Biochemist: The target is a DUF2442 domain-containing protein from Calditrichota bacterium, possibly just one domain of it: MKKIVDVKVKKHFVIWLKYADGVSGEIDLSSYAKKGVFNIWDDSAVFANVSIGEFGELRWTDEVELCADALYLKLTGQKPEDLFKQLSKESVNA

The starting nanobody, numbered sequentially along its chain, is: EVQLVESGGGVVQPGGSLRLSCVASRITVREVAMAWYRQTPGNQRDWLATINRYGDLDYADSVKGRFTVSRDNAKNTVYLQMNSLRPEDTALYYCRDGPYKYWGQGTLVTVSS

Co-folded model of the target and the binder:
């Protein structure tokens, strides 16, 4: 699993992330904002209350989180197949 | 229970300044996002400004450049510095914590000639 190690809120719906492997960048999360549990993000203060969870995921509430691997794919443009190969290699090297 | 107490409201002329305070208990303001809102009668509360645990700041366009949010971690207090006040800034002002379960009672700001 790719691990998020730093996060900044740049503006409403926009975050900057850094991963343990040095990959970093900005992500616009506005496409999530109108779907289900993410509607709480319409409040800018709720969106700004992001933290990094124990497993490197992004968390906003106990019920609202985003998977670090999914965000990594969005940042890098990699195919899921390529990330699976990387994660398999990381597990072997641990 | 988390408790948020706003203060510093009052009557001021247009162009004037006020500083609002939000004293928190049973929550640490450095560890969550803290935000300011305001409300006029018959309307929903409008978000104004946020400061999060990382020090990231965000402001509503209507107050950007005039209002500044800050915090004093030793006093567990968040501030809203309001400059260049206008009659349309007249409202009840609230602070809110990051989990968004709690509101303070609000402090009234009146801007009138």

Structural biologist: All structures and binding changes here are computed predictions, not measurements.

Biochemist: Would A33Q, in the nanobody's CDR1, be a predicted gain or loss for binding?

Structural biologist: A large loss. Binder A33 rests against target A48 and N49, and makes a backbone hydrogen bond with N49. Glutamine yields no reliable complex, probably because it is too long for that space.

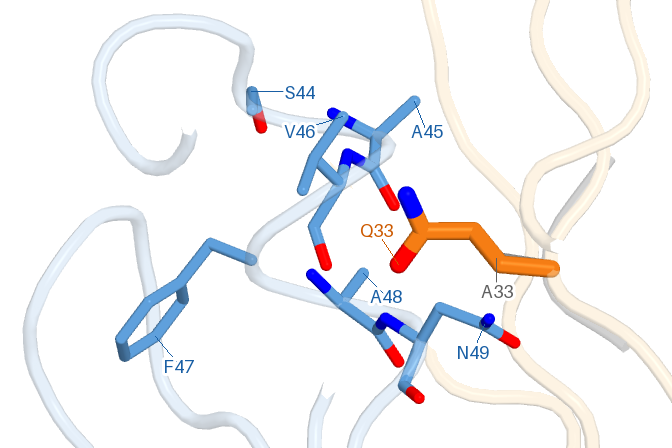
A33Q overlaid on the earlier pose near target A48 and N49, with the old side chain gray, the new one orange and target residues blue. Throughout, dashed lines are the polar contacts of just the one model drawn; a bond that most other predictions lack is treated as absent in the text.

Biochemist: Is R53K/Y100F, in CDR2 and CDR3, expected to bind better than the current lead?

Structural biologist: No, they're predicted to be on par. Binder K53 hydrogen-bonds to target S51, which arginine only grazes, and the previously unengaged position 100 now meets target A45, V46 and N49. But binder R96 loses its salt bridge to target D43, and A33 its packing against A48. These may cancel out, and the starting design stays.

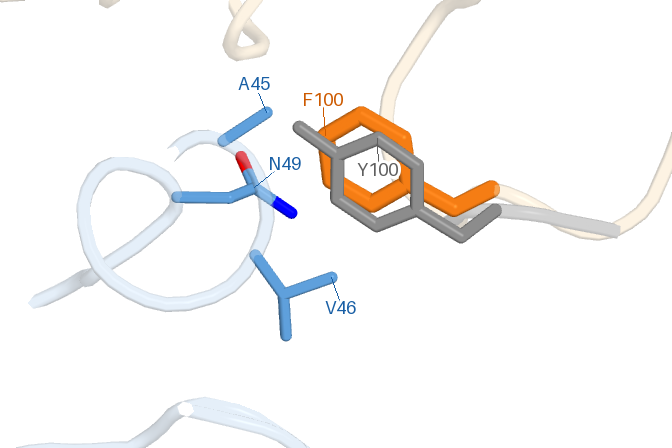
Y100F beside target A45, V46 and N49.

Biochemist: Hypothetically, would N52D/G98Y make binding worse or better?

Structural biologist: Much worse, by prediction, with no dependable pose. In CDR2, N52 hydrogen-bonds to the backbone of target A48, while G98 in CDR3 just brushes target N49. Aspartate lacks the amide's hydrogen donor and tyrosine adds bulk, so either could be responsible.

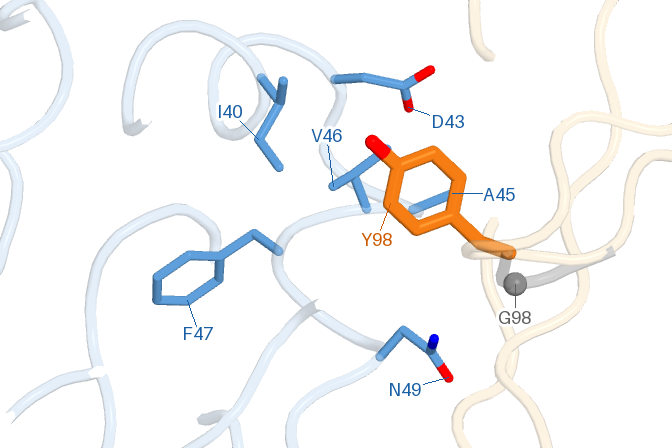
G98Y overlaid on the earlier pose near target A45, V46 and N49.

Biochemist: Would P99Y, in CDR3, be a computed gain or loss?

Structural biologist: A gain. The proline hardly reaches target N49, whereas tyrosine lies against T61 and hydrogen-bonds to D62 in a target loop. Its length and hydroxyl seem to suit that polar patch. Binder A35 also gains packing against target A45, and R96 against D43. This becomes the current lead.

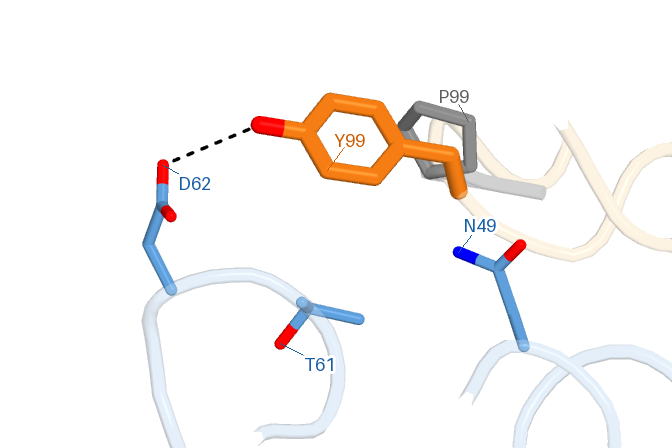
P99Y with target N49, T61 and D62.

Biochemist: Is the Y54F/R96T version predicted to be the better binder?

Structural biologist: No, a far poorer one, without a trustworthy pose. Y54 in CDR2 contacts target V7 and V50 and hydrogen-bonds to the V50 backbone, while R96 in CDR3 pairs with target D43. The substitutions remove both a hydroxyl and a positive charge, so I can't apportion the blame.

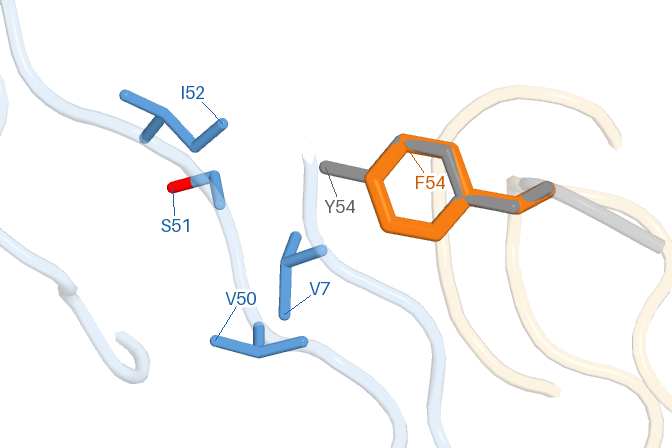
Y54F overlaid on the earlier pose near target V7, V50, S51 and I52.

Biochemist: Would Y54V alone make modelled binding worse or better?

Structural biologist: Much worse, and the model finds no convincing complex. Valine is hydrophobic, but it probably can't span the target's two valines, and it has no hydroxyl to offer the V50 backbone.

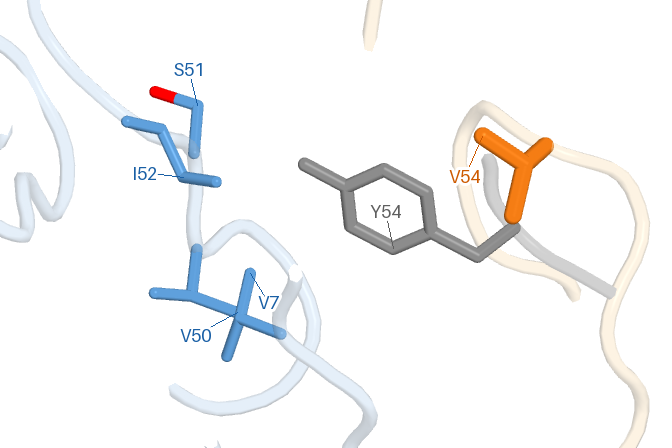
Y54V near target V7, V50, S51 and I52.

Biochemist: Would N52R be a gain or a loss?

Structural biologist: A large predicted loss, leaving the pose uncertain. Binder N52 fits against A48 in the target's helix. Arginine can donate hydrogen bonds too, but is presumably too long to replace a compact amide there.

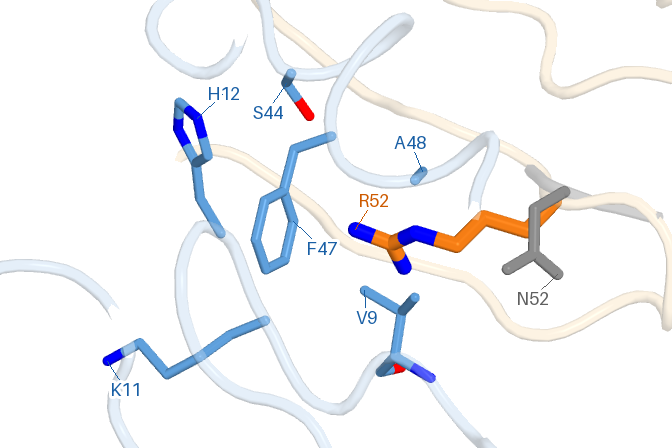
N52R overlaid on the earlier pose near target V9, F47 and A48.

Biochemist: Is D58F, in CDR2, expected to outdo the current lead?

Structural biologist: No, it's predicted to bind less well. The aspartate lies against target K11 and hydrogen-bonds to the H12 backbone. Phenylalanine gives up both for contact with target V9 and A48, apparently a poor trade for this rigid ring.

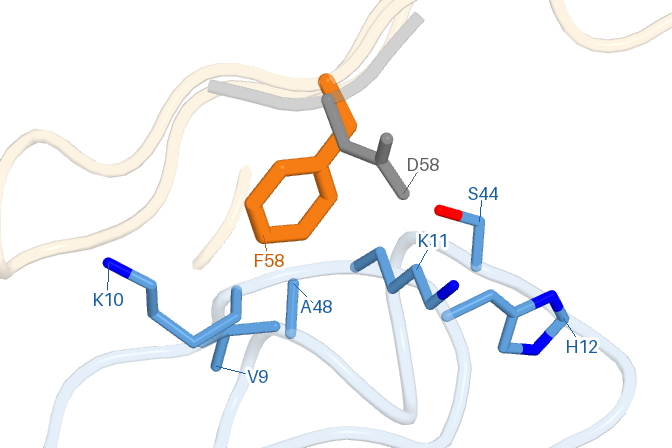
D58F with target V9, K11, H12 and A48.

Biochemist: Hypothetically, would N52D/R96E weaken or strengthen binding?

Structural biologist: Weaken it greatly, by prediction, and no credible pose emerges. Glutamate at binder position 96 would face target D43 with a like charge, replacing attraction with repulsion. N52D also threatens the hydrogen bond to target A48, so the effects can't be separated.

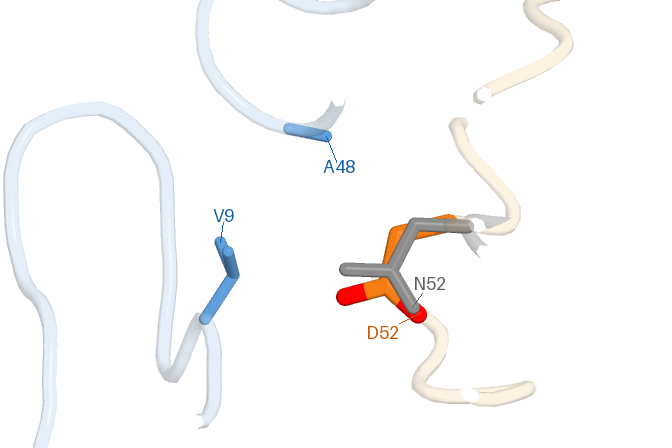
N52D overlaid on the earlier pose near target V9 and A48.

Biochemist: Would T50I/L57W, both in CDR2, be a predicted gain or loss?

Structural biologist: A loss. Binder T50 hydrogen-bonds to target S44, and isoleucine trades that for packing against A45 and A48. L57 skims target K10, while tryptophan finds no lasting partner. Hydrogen bonds from binder W47 to target S44 and binder D58 to target H12 also vanish. The lost polar contacts may outweigh the new packing.

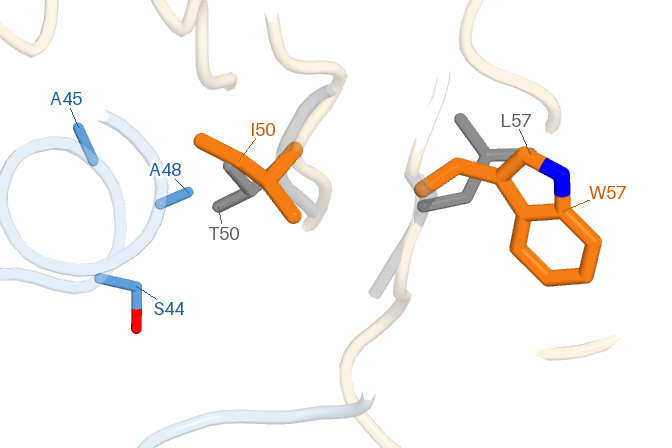
T50I/L57W with target S44, A45 and A48.

Biochemist: Is Y54W/Y99I computed to be a better binder than the current lead?

Structural biologist: No, a poorer one. Binder W54 only grazes target V7, losing tyrosine's hold on V50. I99 contacts target N49 instead of T61 and D62. Binder A33 picks up target A45, but that apparently doesn't compensate for losing both tyrosines' hydrogen bonds.

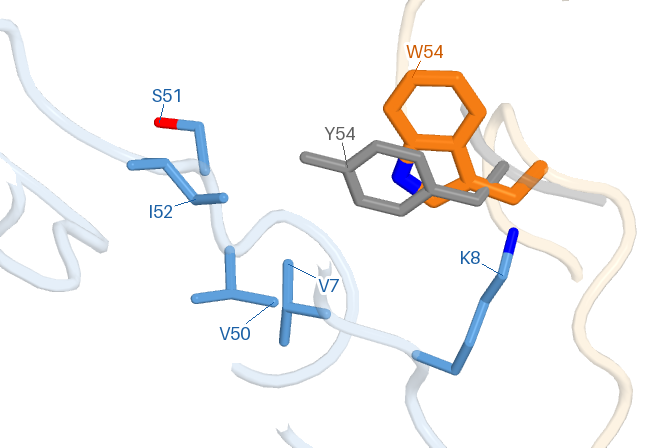
Y54W near target V7, K8 and V50.

Biochemist: Would A33I/R53W make predicted binding worse or better?

Structural biologist: Far worse, with no well-defined complex. Binder R53 has only glancing contact with target V50 and S51, whereas A33 sits close against A48 and N49. Crowding by isoleucine would fit the glutamine result, though tryptophan could contribute.

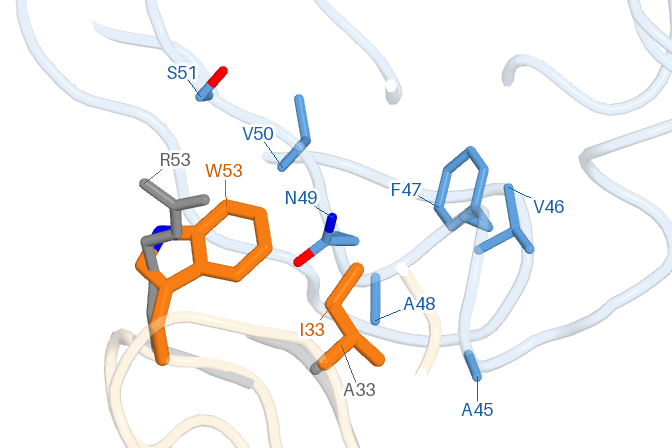
A33I/R53W overlaid on the earlier pose near target A48, N49, V50 and S51.

Biochemist: Would D56E, in CDR2, be a modelled gain or loss?

Structural biologist: A large loss. Both acids lie against K8 and V9 on a target strand and hydrogen-bond to the V9 backbone. However, binder W47 loses its hydrogen bond to target S44, Y54 its packing against V50, and D58 its packing against K11. Binder K101 does gain a salt bridge to target E63. The extra methylene may displace the nanobody, though the local contacts don't explain so large a drop.

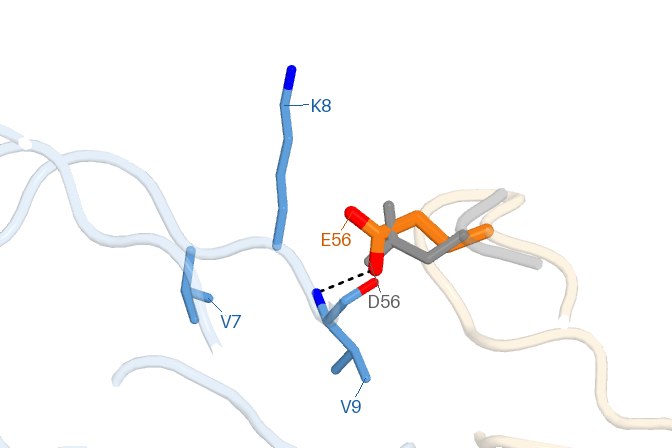
D56E beside target V7, K8 and V9.

Biochemist: Is the A33N/T50L version expected to bind better?

Structural biologist: No, it's predicted to be far poorer, and it can't be placed reliably. Asparagine enlarges the binder side chain facing target A48 and N49, and leucine removes the hydroxyl that bonds to target S44. Either might disturb the fit against the helix.

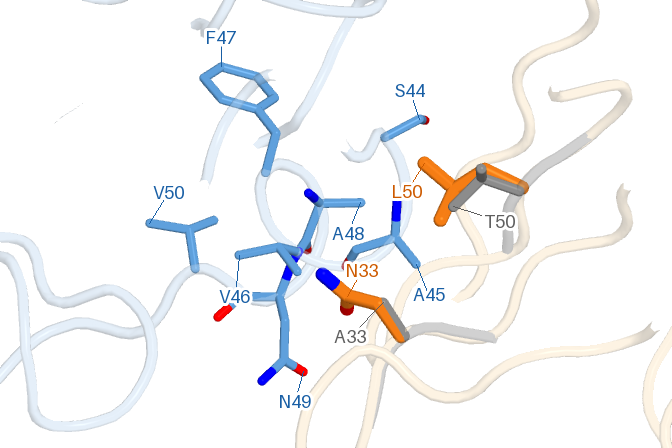
A33N/T50L overlaid on the earlier pose near target S44, A48 and N49.

Biochemist: Hypothetically, would M34F/D58L make binding worse or better?

Structural biologist: Better, by prediction. In CDR1, M34 has no persistent target contact, and F34 only brushes target A45. Binder L58 gives up the hydrogen bond to target H12, but keeps K11 and adds V9. Leucine may suit the valine and the lysine's hydrocarbon stem better than phenylalanine, which loses K11. Neither substitution is tested alone, so both carry forward with P99Y as the current lead.

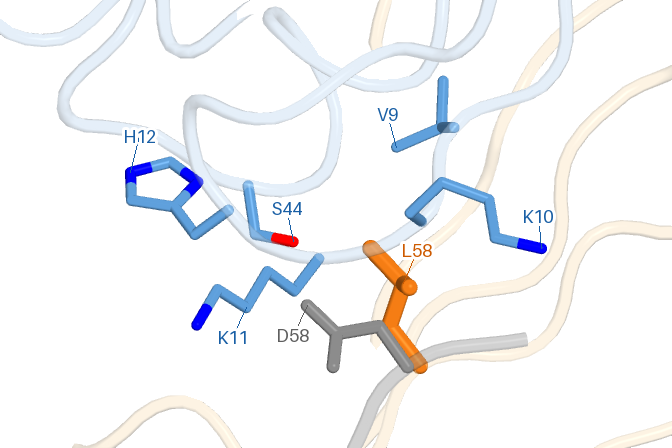
D58L with target V9, K11 and H12.

Biochemist: Would R53Q/D56E be a predicted gain or loss?

Structural biologist: A loss. Binder Q53 hydrogen-bonds to the backbone of target V50, which arginine scarcely meets, and E56 keeps aspartate's contacts with target K8 and V9. Those contacts don't explain the decline, although D56E also fares badly alone.

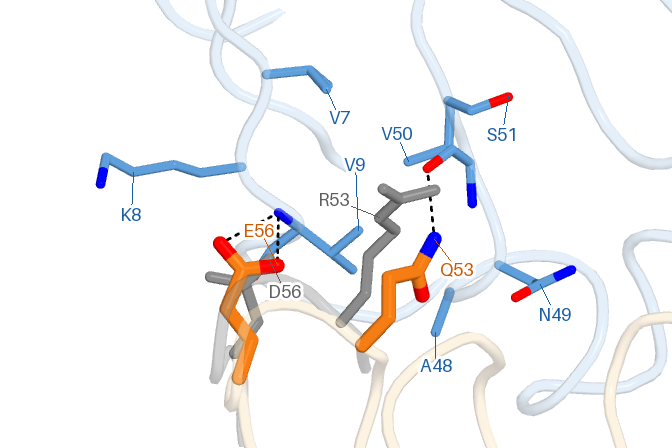
R53Q/D56E with target K8, V9, V50 and S51.

Biochemist: Is R53K/G98K expected to beat the current lead?

Structural biologist: No, predicted binding is far weaker, with no settled pose. Binder R53 is only lightly engaged, and G98 sits just within reach of target A45, V46, N49 and T61. Since R53K appears in an earlier neutral pair, I suspect the lysine at 98 lacks room, but that isn't isolated.

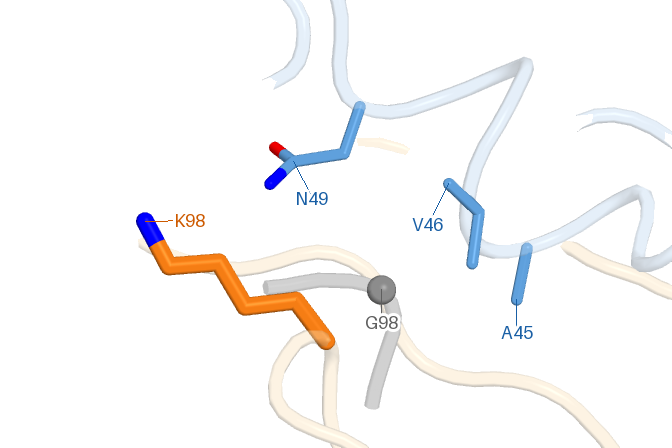
G98K overlaid on the earlier pose near target A45, V46 and N49.

Biochemist: Which design is best overall?

Structural biologist: M34F/D58L/P99Y, predicted to bind far better than the start, with moderate confidence in its interface: EVQLVESGGGVVQPGGSLRLSCVASRITVREVAFAWYRQTPGNQRDWLATINRYGDLLYADSVKGRFTVSRDNAKNTVYLQMNSLRPEDTALYYCRDGYYKYWGQGTLVTVSS

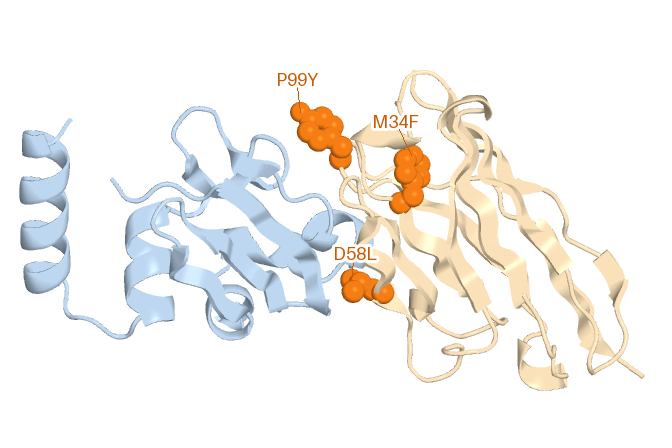
The whole final complex, with the target pale blue, the binder pale orange and side chains that differ from the start as orange spheres.

Biochemist: What does this target want from a binder?

Structural biologist: The predictions favor a close fit along target residues 43 to 50. On the binder, that means a small alanine at 33, a compact amide at 52, hydrogen bonds from Y37, W47 and T50 around target S44, and a positive R96 opposite target D43.

Along the target strand from V7 to K11, they favor the binder's Y54, which also reaches V50, a short acid at 56, and leucine at 58 when accompanied by F34. Tyrosine at binder position 99 extends the interface to target T61 and D62.

They disfavor enlarging binder residues 33, 52 or 56, replacing Y54, and putting phenylalanine at 58. On evidence from paired substitutions only, they also argue against bulk at 98, losing the hydroxyl at 50, and removing or reversing the charge at 96.